The target is EspC, an excreted virulence factor of the type VII (ESX) secretion family, here from Streptosporangiales: MAVEPVRVSMLAQNTRADARRMTEQALRLRDAAVKLRGNPMMPAWFEATVREQISRCMAAAAELEVAAQRMEEHAGDLLGRRRPR
The binder is a 94-residue, three-helix miniprotein, and the starting design reads: GRRRRRRIREGLRRAKEMAERGEEELEELARKTRRVIKSIERAIRRAKSPAARRRLKKTLKRYKAIMKLASYSNKLSTDDRVLAKEIKADLEAS

Every structure and every binding effect described here is computed, not observed in an experiment.

The target offers two long helices joined by a loop at Asn39 to Pro43. Binder helix 1 runs along the second target helix, from Trp45 and Gln53 up to His74 and Asp77. That surface mixes greasy residues (Ala60, Leu64, Ala67, Met71) with charged ones (Arg56, Glu63, Arg70). Binder helix 2 covers the loop and a greasy patch of the first target helix: Leu29, Ala32, Ala33 and Leu36, with Phe46 beside them. Binder helix 3 lies near the start of that first helix, around Arg7, Leu11 and Asp18. Each candidate below changes the working design, which is the best one so far.

Problem: The first candidate carries Ala19Pro/Ile40Leu, both in helix 1. Ala19 just grazes target Met22 and Ala60, while Ile40 rests on target Met41. What happens when a proline enters the middle of this helix?

Solution: The pair is predicted to weaken binding greatly, so the working design stays as it was. Pro19 now leans on target Leu64, and Leu40 keeps Met41, but the binder shifts, and Arg4 and Arg5 lose their packing on target His74. A likely reason is that proline disrupts a helix's regular backbone hydrogen bonding.

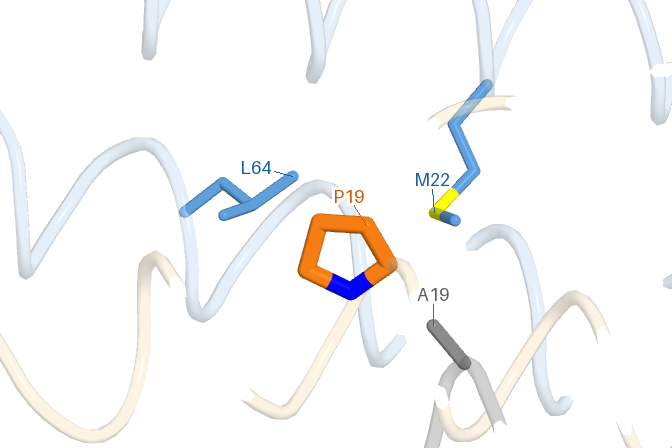
Close-up of Ala19Pro, with the old side chain in gray, the new one in orange and target residues Met22 and Leu64 in blue. These views use one predicted model apiece and draw its polar contacts as dashes; the text follows the consensus of the predictions, so the two can differ.

Problem: Next comes Leu12Glu/Lys75Asn. Leu12, in helix 1, packs on target Ala67 and Met71. Lys75, in the loop before helix 3, uses its backbone to hydrogen-bond target Arg21. Can an acid stand where the leucine was?

Solution: Binding is predicted to weaken greatly, and the change is not kept. The model no longer settles on a reliable placement for the binder, so no new contacts can be read. Glutamate's charge probably sits poorly against the greasy Ala67 and Met71, though the loop mutation may share the blame.

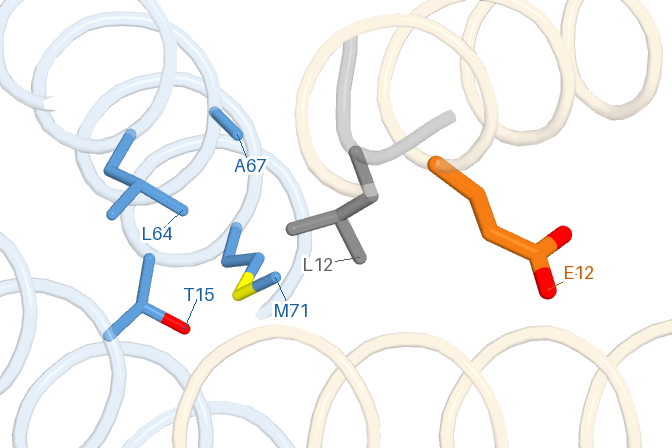
Close-up of Leu12Glu, laid onto the earlier design's pose, with target residues Thr15, Leu64, Ala67 and Met71.

Problem: Consider Ile8Arg/Glu25Thr, two helix 1 positions. Ile8 packs on target Arg70, Met71 and His74; Glu25 packs on target Arg56. The arginine could reach an acid, and the threonine is smaller and uncharged. Is that a good exchange?

Solution: No, according to the model: binding is predicted to weaken by a large margin, and the working design stands. This happens even though Arg8 forms a salt bridge with target Asp77 and a hydrogen bond with His74, while Thr25 bonds with Gln53 and Arg56. Arg8 also places a positive charge against target Arg70, which may offset some of the benefit.

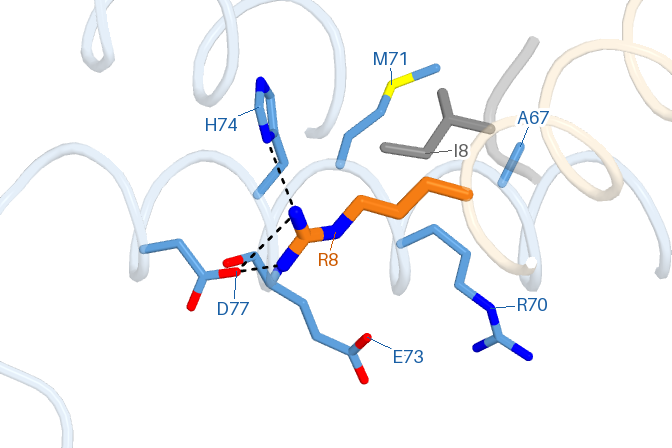
Close-up of Ile8Arg, with target residues Ala67, Arg70, Met71, Glu73, His74 and Asp77.

Problem: A single mutation now, Asp80Lys in helix 3. Asp80 makes no steady contact with the target, so the change reverses a charge near the interface rather than in it. Does that matter?

Solution: It is predicted to strengthen binding, and Lys80 joins the working design. Lys80 has no steady target contact in this model either; the only new contact is a hydrogen bond from binder Glu25 to target Gln53, far from the mutation. The contacts therefore don't explain the gain. One inference is that a positive charge suits this end of the binder better, since target Asp18 lies near helix 3.

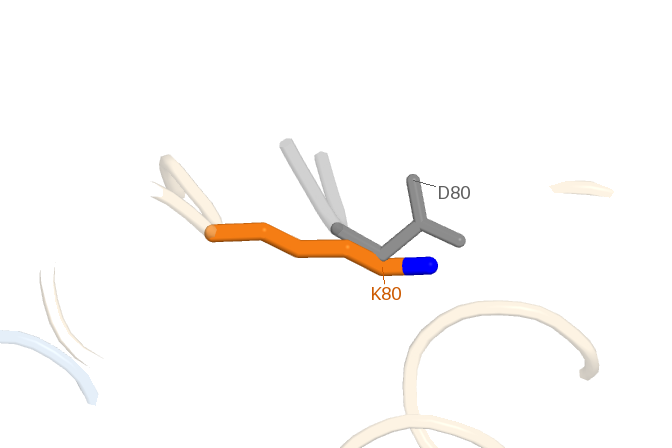
Close-up of Asp80Lys, where no target residue is close enough to be drawn.

Problem: The next candidate is Ala19Leu/Ser94Met. Ala19 only brushes target Met22, and Ser94, at the binder's last position, touches nothing. Would a larger greasy side chain at position 19 fill useful space?

Solution: The pair is predicted to weaken binding, and it is set aside. Leu19 does pack on target Met22, while Met94 finds no steady partner. Leucine may simply be too bulky for a spot where the helices run close together, but the two mutations aren't separated here.

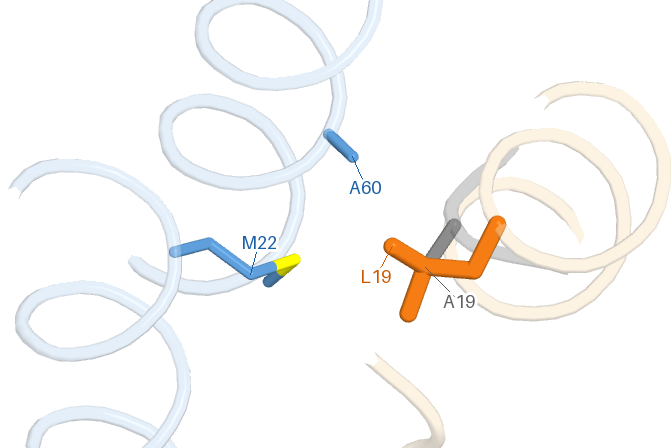
Close-up of Ala19Leu, with target residues Met22 and Ala60.

Problem: Arg62Val/Tyr63Met alters two neighbors in helix 2. The Arg62 side chain hydrogen-bonds the backbone of target Lys35 and packs on Lys35 and Leu36. Tyr63 packs on target Leu36, Pro43 and Phe46, and also hydrogen-bonds Asn39 and the backbone of Met42. What if both become purely greasy?

Solution: Binding is predicted to weaken greatly, and neither mutation is kept. Val62 still packs on Lys35 and Leu36, and Met63 on Leu36, Met42 and Phe46, but every one of those hydrogen bonds is gone, as is the packing on Pro43. Losing polar partners and an aromatic ring together is a plausible cause; which loss matters more is unclear.

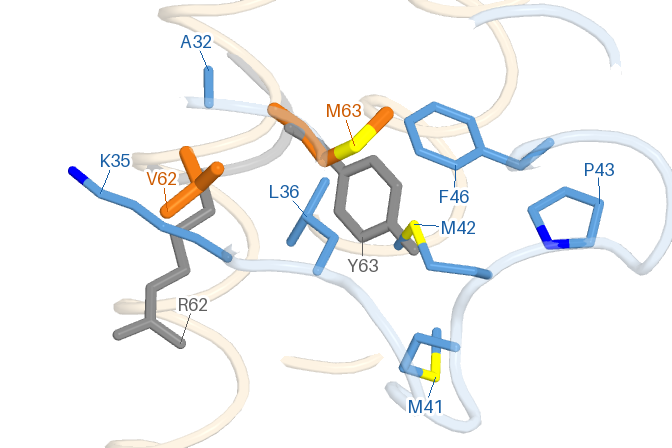
Close-up of Arg62Val and Tyr63Met, with target residues Ala32, Lys35, Leu36, Met41, Met42, Pro43 and Phe46.

Problem: Glu25Gly/Leu69Ile pairs helix 1 with helix 2. Glu25 hydrogen-bonds target Gln53 and forms a salt bridge with Arg56. Leu69 packs on target Arg28 and Leu29, and its backbone bonds Gln25. Is a salt bridge worth more than an empty space?

Solution: The candidate is predicted to strengthen binding, and both mutations are carried forward. Gly25 barely reaches Gln53, while Ile69 keeps all the contacts of the leucine. Nearby, binder Leu26 now also packs on target Cys57. The contacts don't fully account for the gain, and the pair leaves open which mutation supplies it.

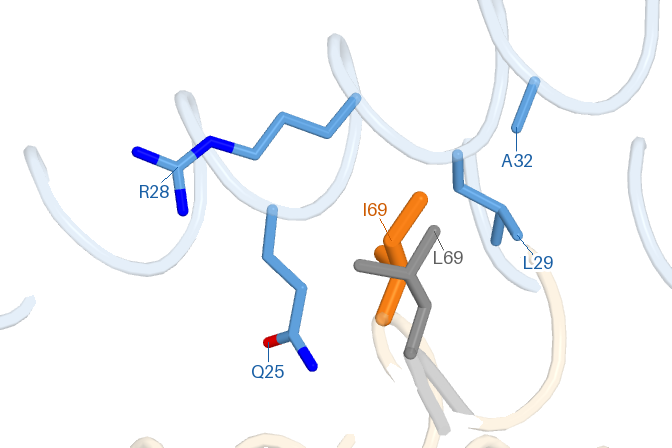
Close-up of Leu69Ile, with target residues Gln25, Arg28, Leu29 and Ala32.

Problem: Ile8Leu/Leu26Ile swaps the shapes of two greasy side chains in helix 1. Ile8 packs on target Arg70, Met71 and His74, and Leu26 on target Gln53 and Cys57. Can such a small reshuffle be felt?

Solution: It is predicted to weaken binding, and the working design is unchanged. Leu8 holds the same three residues, but Ile26 loses Cys57. The different branching of isoleucine may fit less well at position 26, an inference that the pairing leaves uncertain.

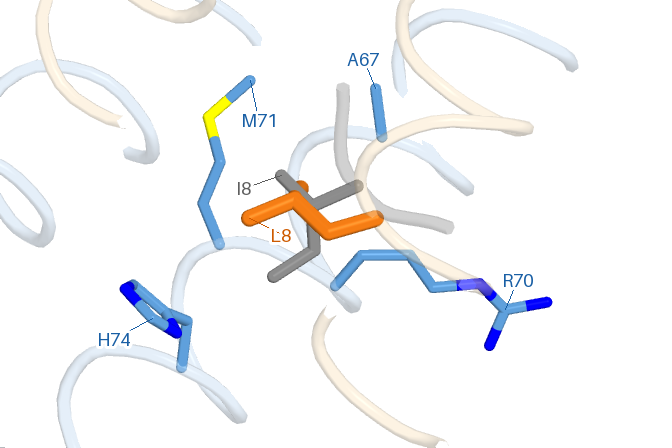
Close-up of Ile8Leu, with target residues Ala67, Arg70, Met71 and His74.

Problem: Position 19 returns alone, as Ala19Gly. In the current working design Ala19 packs on target Met22. How much can one methyl group be worth?

Solution: Removing it is predicted to weaken binding, so alanine stays. Gly19 only skims Met22 and Ala60, and binder Leu26 loses target Cys57. Glycine gives up the small greasy contact and also makes a helix more flexible; either could contribute.

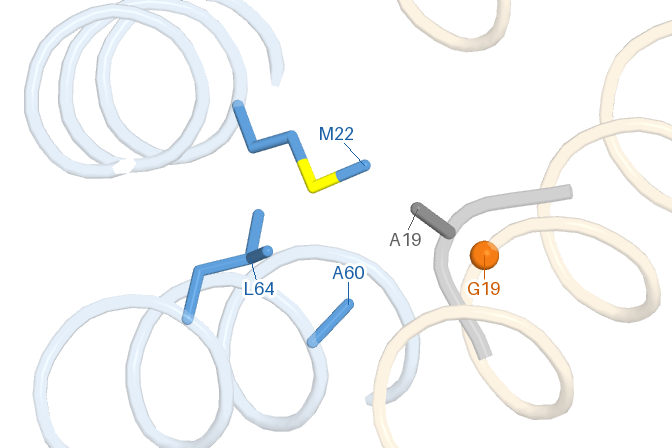
Close-up of Ala19Gly, with target residues Met22, Ala60 and Leu64.

Problem: Gly25Ser puts a small polar side chain back into helix 1, at a position where the glycine barely touches target Gln53. Is an extra hydrogen bond welcome?

Solution: Serine does hydrogen-bond Gln53, yet the mutation is predicted to weaken binding, and Gly25 remains. Binder Ala15 loses its packing on target Glu63, and Ala19 its packing on Met22. Perhaps even this small side chain crowds a close approach between the helices.

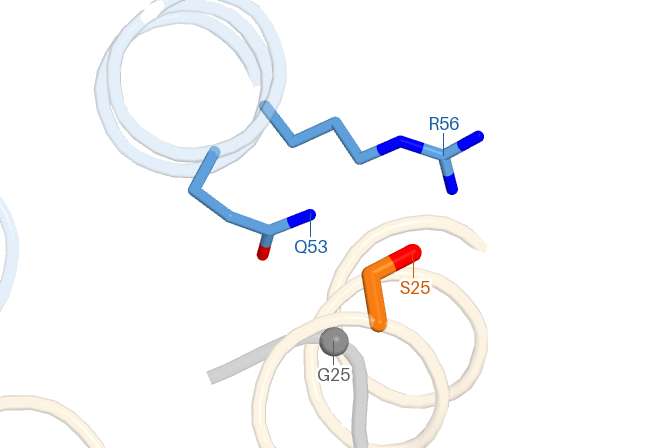
Close-up of Gly25Ser in the working design of this stage, with target residues Gln53 and Arg56.

Problem: Gly11Ala/Ser94Met adds greasy surface at two distant points. Gly11, in helix 1, lies beside target Ala67 with little real contact; Ser94 touches nothing. Do the additions pay?

Solution: Binding is predicted to stay about the same, and the working design is kept. Ala11 packs on target Ala67, and Met94 reaches His74 and Leu78, but binder Leu56 lets go of target Met41. The new contacts may be too peripheral to count for much.

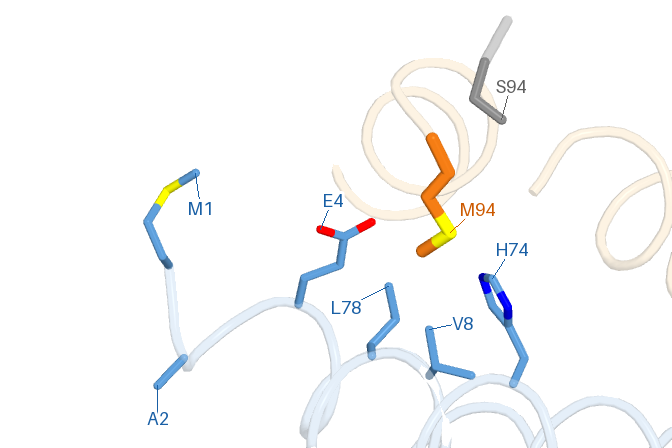
Close-up of Ser94Met, with target residues Met1, Ala2, Glu4, Val8, His74 and Leu78.

Problem: Leu26Phe/Tyr63Phe brings in two phenylalanines. Leu26 packs on target Gln53 and Cys57. Tyr63 packs on Leu36, Pro43 and Phe46 and hydrogen-bonds Asn39 and the Met42 backbone. One mutation adds a ring; the other removes only a hydroxyl. Where does the balance fall?

Solution: The pair is predicted to strengthen binding, and both phenylalanines enter the working design. Phe26 keeps Gln53 and Cys57 and adds target Gln25. Phe63 gives up both hydrogen bonds but packs on Met41 as well as its earlier greasy partners. Broader aromatic packing is a reasonable explanation, though the credit can't be divided from this candidate alone.

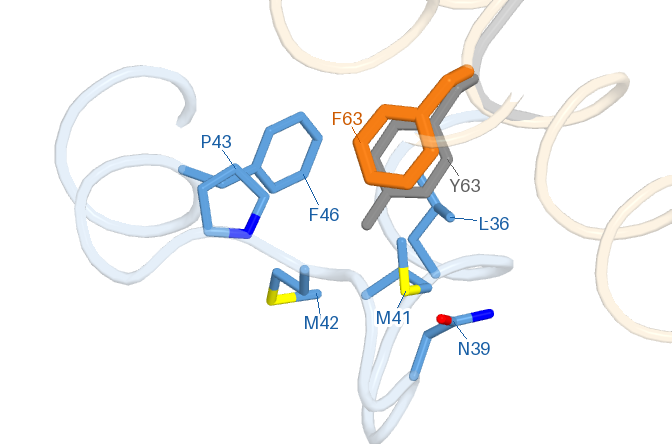
Close-up of Tyr63Phe, with target residues Leu36, Asn39, Met41, Met42, Pro43 and Phe46.

Problem: Gly25Ser is tried again, now next to Phe26. Gly25 lies close to target Gln53 and Arg56 without packing firmly on either. Does the new neighbor change the answer?

Solution: The mutation is predicted to weaken binding greatly, and glycine is retained. Ser25 again bonds Gln53, but Phe26 loses target Gln25, and binder Lys32 loses its hydrogen bond to Thr49. Crowding beside the large ring would fit this result.

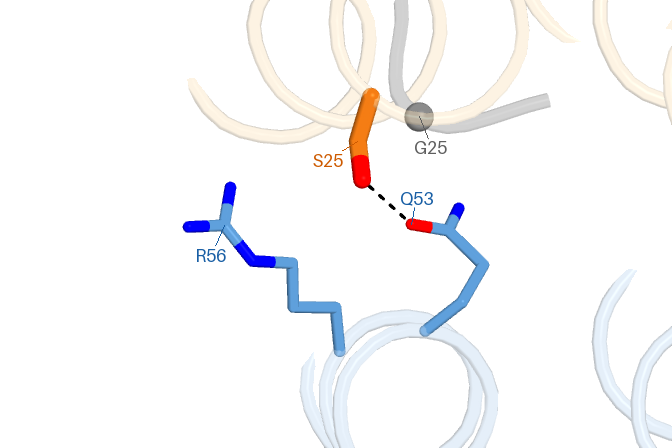
Close-up of Gly25Ser beside Phe26, with target residues Gln53 and Arg56.

Problem: Leu29Phe/Ile66Phe extends the aromatic theme. Binder Leu29, in helix 1, packs on target Leu29 and Trp45. Ile66, in helix 2, packs on target Leu29, Ala32, Ala33, Leu36 and Phe46. Is there room for two more rings?

Solution: Binding is predicted to weaken greatly, and the working design stands. Phe29 touches Trp45, Phe46, Thr49 and Val50, and Phe66 gains Val50 while losing Leu36, so contacts are not what is missing. The likelier trouble is size: two large rings may strain a region that is already well filled.

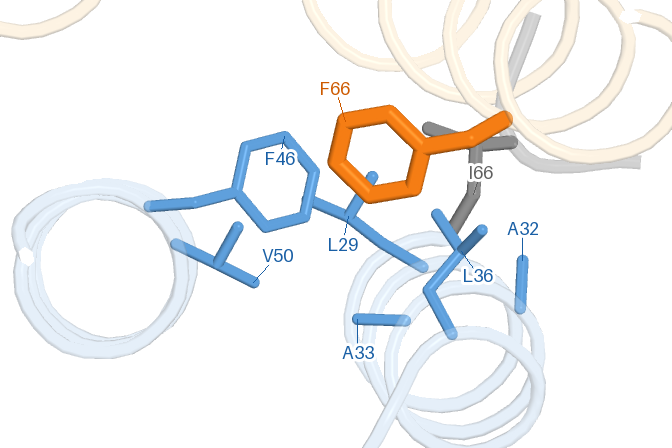
Close-up of Ile66Phe, with target residues Leu29, Ala32, Ala33, Leu36, Phe46 and Val50.

Problem: Ile8Ala trims a greasy side chain in helix 1 that packs on target Arg70 and His74. How much does the design depend on it?

Solution: Very little, it seems: predicted binding is essentially unchanged, and isoleucine is kept. Ala8 packs on Arg70 and Met71, and binder Arg4 picks up contacts with target Glu73 and His74. Those additions may make up for the lost bulk.

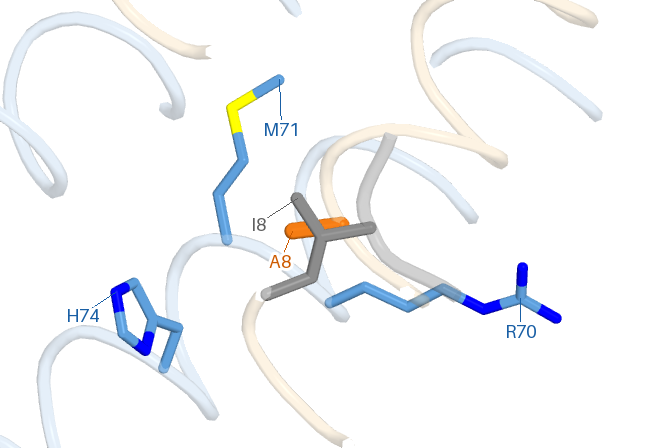
Close-up of Ile8Ala, with target residues Arg70, Met71 and His74.

Problem: Thr33Leu/Ile87Leu makes one helix 1 residue greasy and reshapes another in helix 3. Thr33 scarcely meets target Trp45, and Ile87 packs on target Leu11. Does more greasy contact help here?

Solution: The candidate is predicted to bind about as well as the working design, which is retained. Leu33 reaches target Phe46, and Leu87 holds Leu11 and adds Met71. Against that, Lys32 loses its bond to Thr49, and Ile66 drops Leu29 and Leu36, so gains and losses may cancel.

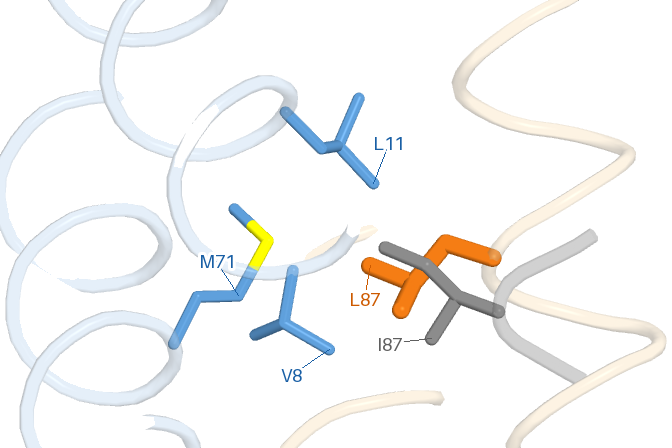
Close-up of Ile87Leu, from the candidate that also carries Thr33Leu, with target residues Val8, Leu11 and Met71.

Problem: Phe63Tyr/Glu86Tyr restores the hydroxyl at position 63 and places an aromatic residue in helix 3. Phe63 packs on target Leu36, Met41, Pro43 and Phe46; Glu86 scarcely meets target Arg7. Would two tyrosines serve better?

Solution: Predicted binding holds level, and neither mutation is adopted. Tyr63 recovers the hydrogen bond to Asn39 but loses Met41, while Tyr86 packs on Val3, Val8 and His74 and hydrogen-bonds His74. At position 63, polar and greasy contacts may roughly trade off, although Tyr86 could be masking a difference.

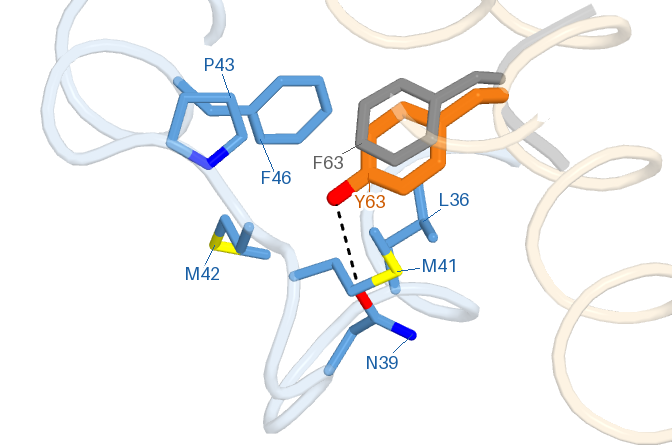
Close-up of Phe63Tyr, with target residues Leu36, Asn39, Met41, Met42, Pro43 and Phe46.

Problem: Arg7Ala removes a positive charge from helix 1. Arg7 packs against target Arg70, which carries the same charge. Is the arginine a burden?

Solution: Apparently not much of one: binding is predicted to be about equal, and Arg7 stays. Ala7 has no steady target contact. The repulsion relieved and the packing lost may be similar in size.

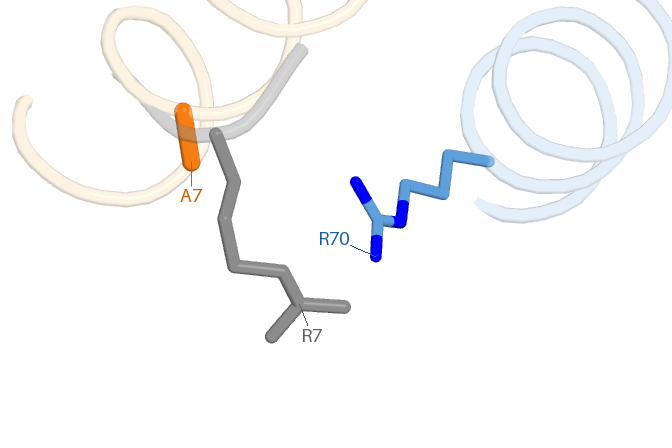
Close-up of Arg7Ala, with target residue Arg70.

Problem: Ile87Leu now stands by itself in helix 3, where the isoleucine packs on target Leu11. Does the shape of this side chain matter?

Solution: No clear difference is predicted, and isoleucine is kept. Leu87 still packs on Leu11, though Lys32 again loses its bond to target Thr49. Two greasy side chains of equal size probably serve this spot equally well.

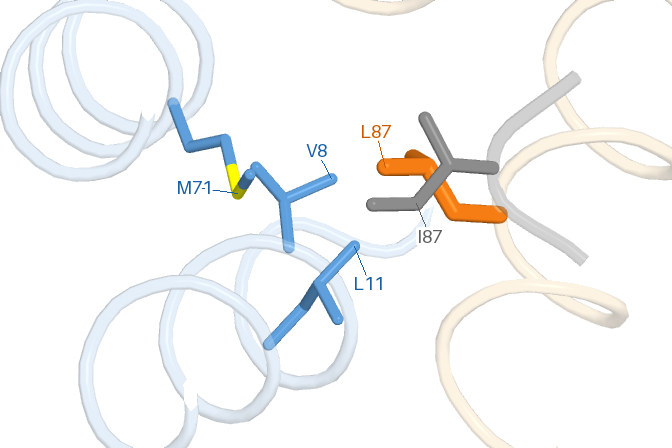
Close-up of Ile87Leu as a single mutation, with target residues Val8, Leu11 and Met71.

The best design overall carries Glu25Gly, Leu26Phe, Tyr63Phe, Leu69Ile and Asp80Lys, and is predicted to bind far more strongly than the starting design: GRRRRRRIREGLRRAKEMAERGEEGFEELARKTRRVIKSIERAIRRAKSPAARRRLKKTLKRFKAIMKIASYSNKLSTDKRVLAKEIKADLEAS

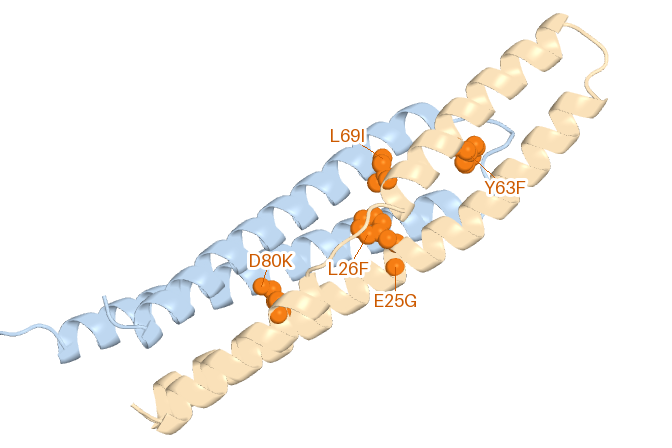
The whole final complex, with the target in pale blue, the binder in pale orange and the side chains that differ from the start as orange spheres.

What this target wants, as far as the predictions go, is a greasy core with a few well-placed polar contacts around it. In helix 2, position 63 favors an aromatic residue over the loop and Phe46: phenylalanine and tyrosine both appear workable, while methionine fared badly alongside the loss of Arg62. Keeping Arg62, whose side chain bonds the Lys35 backbone, is therefore prudent though not proven. Ile66 and Ile69 suit the patch around target Leu29, and adding rings at binder positions 29 and 66 together is best avoided.

In helix 1, position 12 should probably stay greasy against Ala67 and Met71. Position 19 favors alanine: glycine alone weakens predicted binding, and proline and leucine did so in company. Position 25 favors glycine over serine, whatever hydrogen bond the serine gains. Phenylalanine at position 26 looks favorable beside Gln25, Gln53 and Cys57, but it was only tested together with Tyr63Phe. Position 8 tolerates alanine, so it seems to carry little of the binding; arginine there came with a large predicted loss, shared with Glu25Thr.

In helix 3, lysine at position 80 has the clearest support, since it improved the prediction on its own. In the final model it forms a salt bridge with target Asp18, a pairing that aspartate could not make. Position 87 needs a greasy side chain against Leu11, with isoleucine and leucine about equal. The broader lesson is that new contacts alone are a poor guide: several candidates gained hydrogen bonds, salt bridges or packing and were still predicted to bind less well.